The target was a YHS domain-containing protein from Alphaproteobacteria, possibly a single domain of it. Its site was a largely hydrophobic helical face with adjoining loops and part of a strand.

Target sequence: MKSWPEKKTWMCLSLVLTLHLCVFAGDSLARPQVFVPDTISGYAIGGHDPVSYFVDSRPRQGSRRYEFKWGGAEWIFVNEGNLAAFQRDPDAYAPLFAGCGGYALSEGFAAAGNPFIYAIVEGKLVFFHSVVNRFLFLVNGTQLMKAAQENAATVGCIPEL

The binder was a nanobody (VHH), whose starting sequence was: QVQLQESGGGLVQAGGSLRLSCAASGSTSSILITGWYRQAPGKQRELVAVIFGSRTYYADSVKGRFTISRDNAKNTVYLQMDSLRPEDTAVYYCNANTDDSGEGEYWGQGTQVTVSS

Numbering was sequential along each chain and followed no antibody scheme. All structures and effects on binding described here were computed, and none was measured in a laboratory.

In the starting model, binder I33, Y37, L47 and V50 gathered around target F135, while CDR3 met the beginning of the same helix. Each mutant was made from the working design, the best found up to that point, and compared with it.

Through Y58L, D100H and E105R the binder was modified, and its predicted affinity fell sharply. In CDR3, D100 had hydrogen-bonded to the backbone of target V131 and V132, and E105 had formed a salt bridge with target R134. Y58, in CDR2, had only grazed target V139. The mutant could not be placed reliably. Removing both carboxylates and setting arginine opposite arginine plausibly hurt, although the changes were not separated.

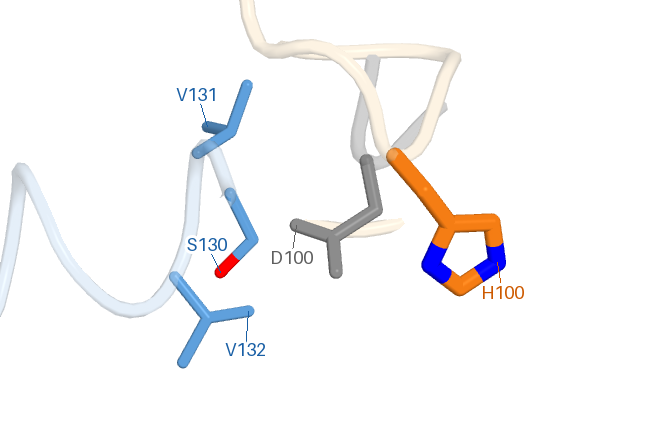
D100H is shown by target S130, V131 and V132, with the mutant laid onto the earlier pose, the old side chain gray, the new one orange and target residues blue. Dashes in these pictures mark polar contacts in a single prediction; the discussion ignores those that don't recur across predictions.

When D100S was tested alone, it was predicted to come out behind the working design, and its placement was uncertain. Aspartate had rested against target S130 and V132. Its carboxylate suits the exposed backbone NH groups at the start of a helix, and a short, neutral serine probably could not substitute.

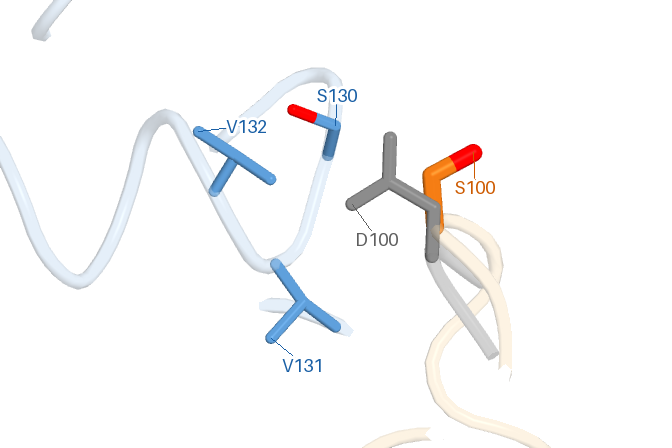
D100S is shown by target S130, V131 and V132.

The combination of A59S, N97K and G102V tended to worsen modelled binding. N97, in CDR3, had lain against target V131. Binder A59 had brushed target V139, and binder G102 had brushed target I117 and V131. No dependable arrangement emerged. Lysine may have been too long or too close to target R134, but its share of the loss was unknown.

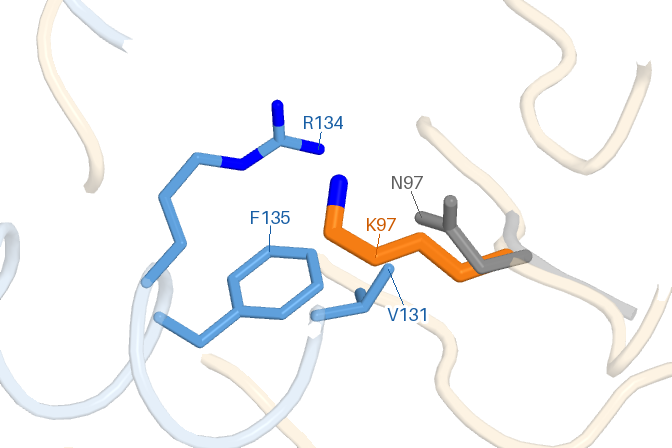
N97K, laid onto the earlier pose, is shown by target V131, R134 and F135.

Edited by G35L, F52G and A59H, the binder was expected to bind much less strongly. F52, in CDR2, had covered target V132, whereas G35, in CDR1, had made no persistent contact. The mutant's position was unresolved. Glycine removed a hydrophobic ring, while leucine and histidine added bulk at formerly small positions, and either effect could have contributed.

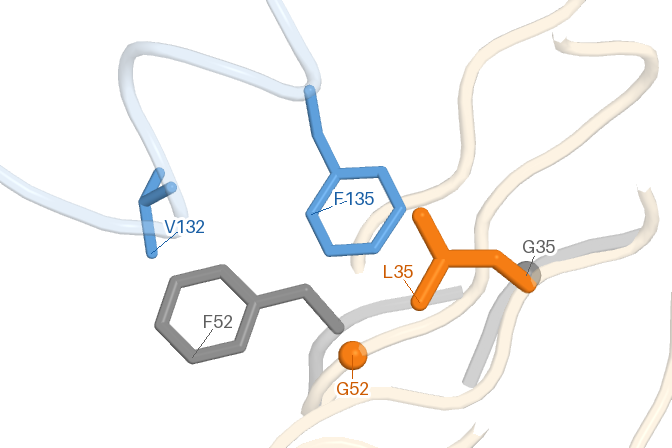
F52G and G35L, laid onto the earlier pose, are shown by target V132 and F135.

With S54G, N97E and D100S, predicted affinity dropped steeply, and no trustworthy complex formed. S54, in CDR2, had lacked a stable target contact. The loss exceeded that of D100S alone, implicating at least one of the other changes, perhaps the longer, charged glutamate beside nonpolar target V131.

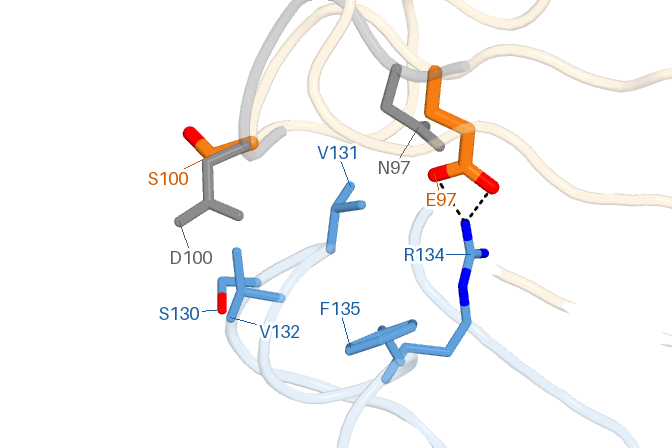
D100S and N97E are shown by target S130, V131, V132, R134 and F135.

Tested by itself, N97L ranked far behind the working design in the predictions. Leucine might seem a natural partner for target V131, yet the mutant had no well-defined placement. Together with the lysine and glutamate mutants, this suggested a need for asparagine's compact, polar shape, possibly to support CDR3.

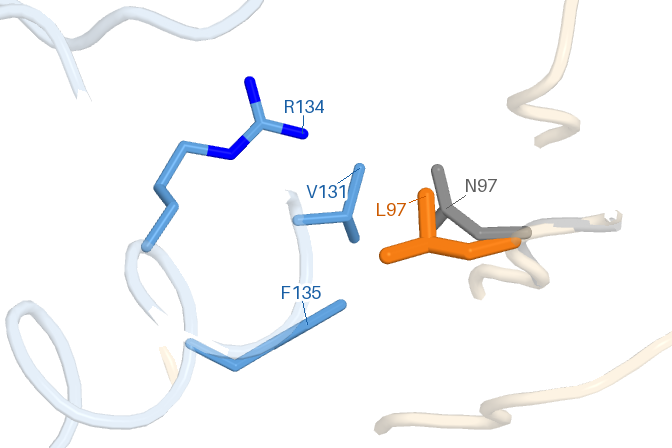
N97L, laid onto the earlier pose, is shown by target V131, R134 and F135.

Next came G35K, which greatly worsened computed binding and left the docking uncertain. Glycine had no lasting contact to lose. It lay among the binder residues surrounding target F135, however, so lysine, like leucine earlier, may have filled space that the helix needed.

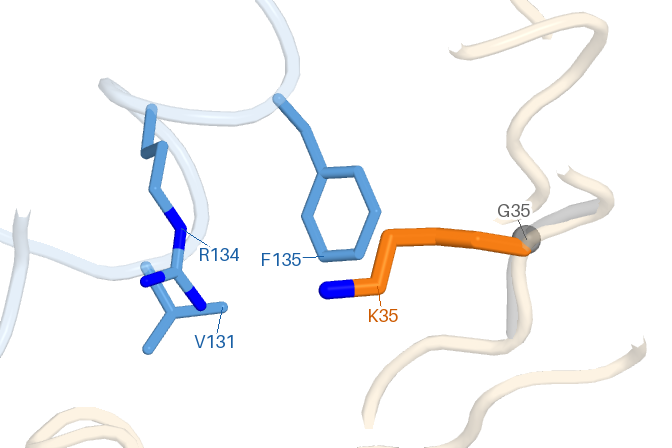
G35K, laid onto the earlier pose, is shown by target V131, R134 and F135.

Carrying Y58L alone, the binder was predicted to bind about as strongly as before. Leucine skimmed target V139 just as tyrosine had, consistent with a peripheral position. The change was not kept, but it pointed to D100H, E105R or both as the source of the first mutant's loss.

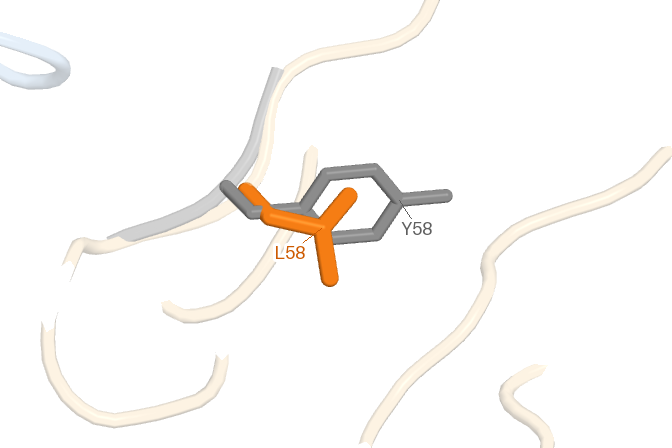
Y58L is shown with the old binder laid onto the new pose and no target residue near enough to draw.

Through G35K, S101T and G102E, modelled affinity fell a long way. S101, in CDR3, had lightly touched target N114, I117 and V131. The new contacts could not be determined. Because G35K was very damaging alone, little could be concluded about the CDR3 changes.

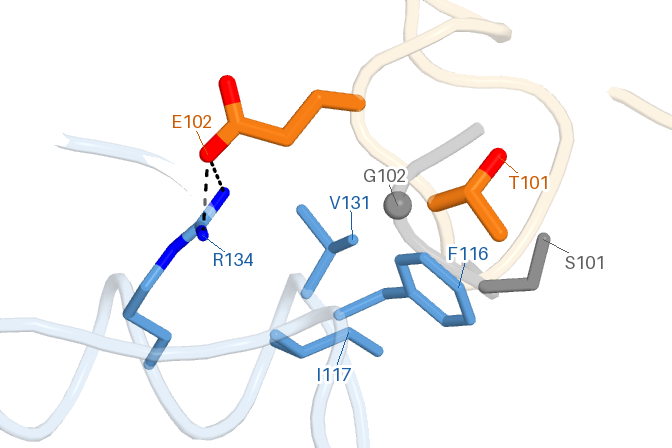
S101T and G102E are shown by target F116, I117, V131 and R134.

When I33M, Y57F and D100Y were tested together, the prediction put them behind the working design, without a clear binding geometry. I33, in CDR1, had fitted against target V131, V132 and F135, and Y57, in CDR2, against target L136. Their replacements stayed hydrophobic, so the lost carboxylate at binder position 100 was a likely, though not isolated, cause.

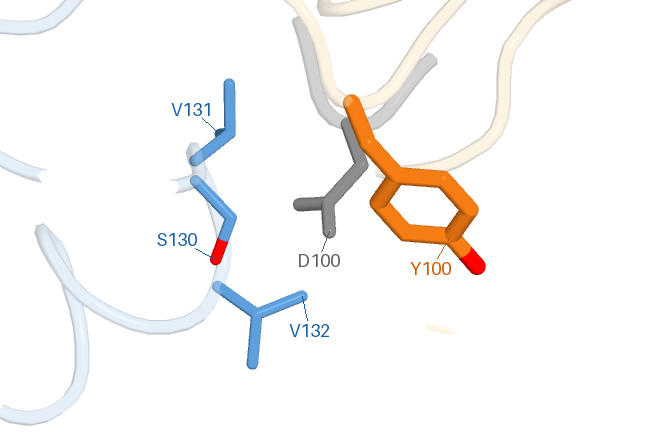
D100Y is shown by target S130, V131 and V132.

The set Y57F, A59Y and G102F tended to weaken predicted binding. It removed the hydroxyl from the ring beside target L136 and put large aromatics at two small, marginally contacting positions. Crowding or an altered CDR3 shape was possible, but the model was too uncertain to tell.

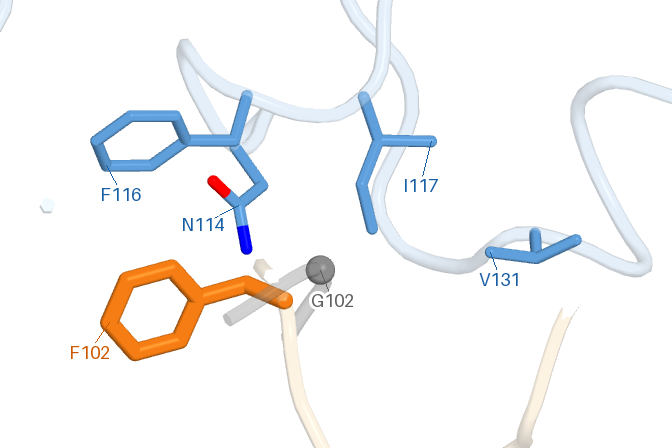
G102F is shown by target N114, F116, I117 and V131.

Edited by G53D, T56P and S101N, the binder was expected to bind more strongly. Where S101 had made only glancing contacts, N101 formed a hydrogen bond, involving backbone, with target N114. CDR2 positions 53 and 56 had no regular target contact before or after, although proline might have stiffened that loop. No change could be credited individually, and all three entered the working design.

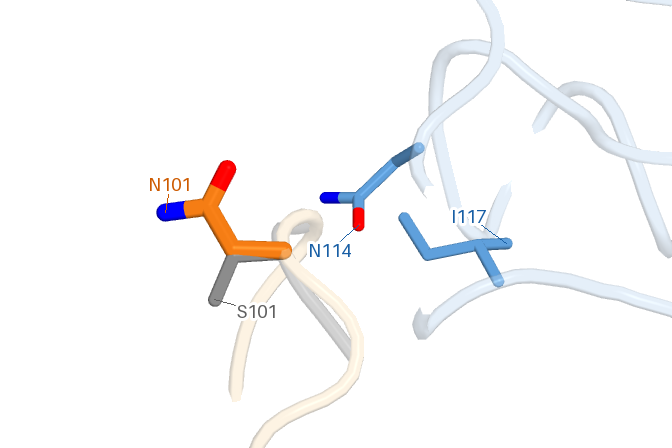
S101N is shown by target N114 and I117.

With R55K added, predicted affinity rose substantially. Neither arginine nor lysine at this CDR2 position contacted the target consistently. Elsewhere, binder F52 and Y57 gained contact with target F135, while framework Y37 lost it. The effect therefore appeared indirect, perhaps a resettling of CDR2 around the target's ring. This mutant became the working design.

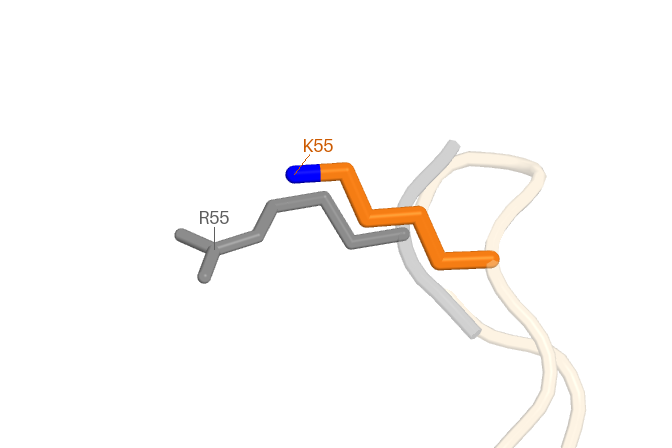
R55K is shown with no target residue near enough to draw.

On testing, I33V, Y58S and D100G were predicted to fall far behind that design. V33 kept target F135 but no longer reached V131, and S58 still grazed target V139. G100 retained the backbone-to-backbone bond with target V131 but lost aspartate's other hydrogen bonds and its packing. Binder F52 and Y57 left target F135, Y37 returned to it, and binder N101 lost its bond to target N114. Shortening these side chains seemed to loosen the wider interface.

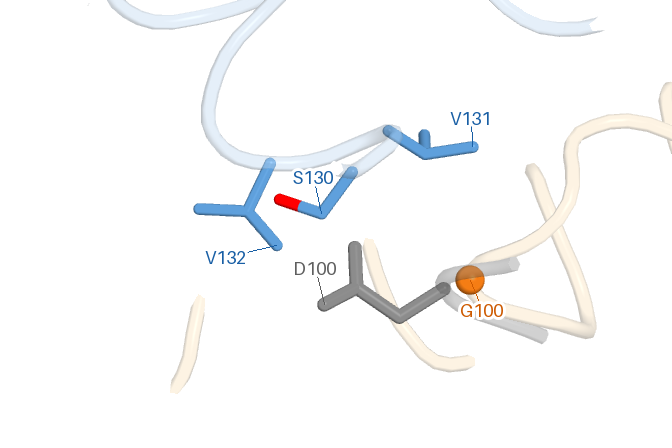
D100G is shown by target S130, V131 and V132.

The changes I33E, Y57L and E105Y severely worsened modelled binding, leaving no credible placement. Glutamate put a charge where isoleucine had met target V131 and F135, leucine replaced the ring against target F135 and L136, and tyrosine could not form the salt bridge with target R134. Each was a plausible contributor.

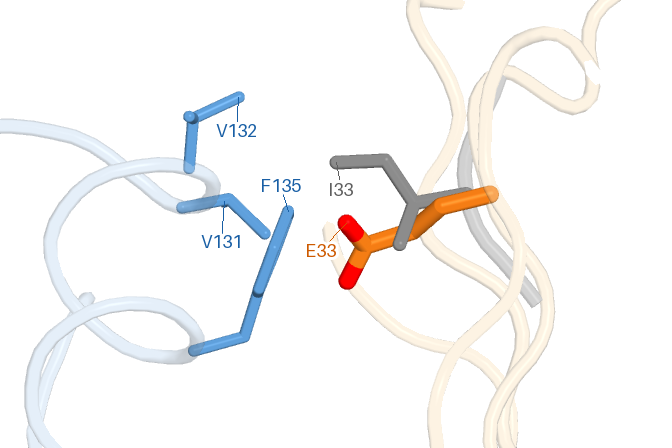
I33E, laid onto the earlier pose, is shown by target V131, V132 and F135.

The best design carried G53D, R55K, T56P and S101N. It was predicted to bind far better than the start, with a confidently modelled interface.

Final sequence: QVQLQESGGGLVQAGGSLRLSCAASGSTSSILITGWYRQAPGKQRELVAVIFDSKPYYADSVKGRFTISRDNAKNTVYLQMDSLRPEDTAVYYCNANTDDNGEGEYWGQGTQVTVSS

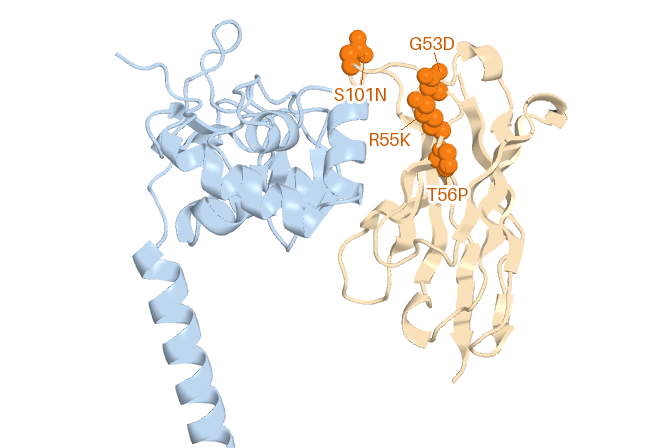
The whole final complex is shown with the target pale blue, the binder pale orange and side chains differing from the start as orange spheres.

Overall, the predictions favored hydrophobic and aromatic cover for the target helix. Binder I33, L47, V50, F52 and Y57 surrounded target F135 and between them reached V131, V132, L136, L138 and V139, while framework Q44 lay against target I120. In CDR3, the models favored aspartate at 100 for the helix backbone, asparagine at 97 beside target V131 and, on evidence from combined changes only, asparagine at 101 for target N114 and glutamate at 105 for target R134. Lysine was preferred to arginine at binder position 55, apparently indirectly, and position 58 tolerated leucine. The predictions argued against bulk at binder position 35, against replacing N97 or D100 and, less directly, against placing charge or smaller side chains over the hydrophobic face.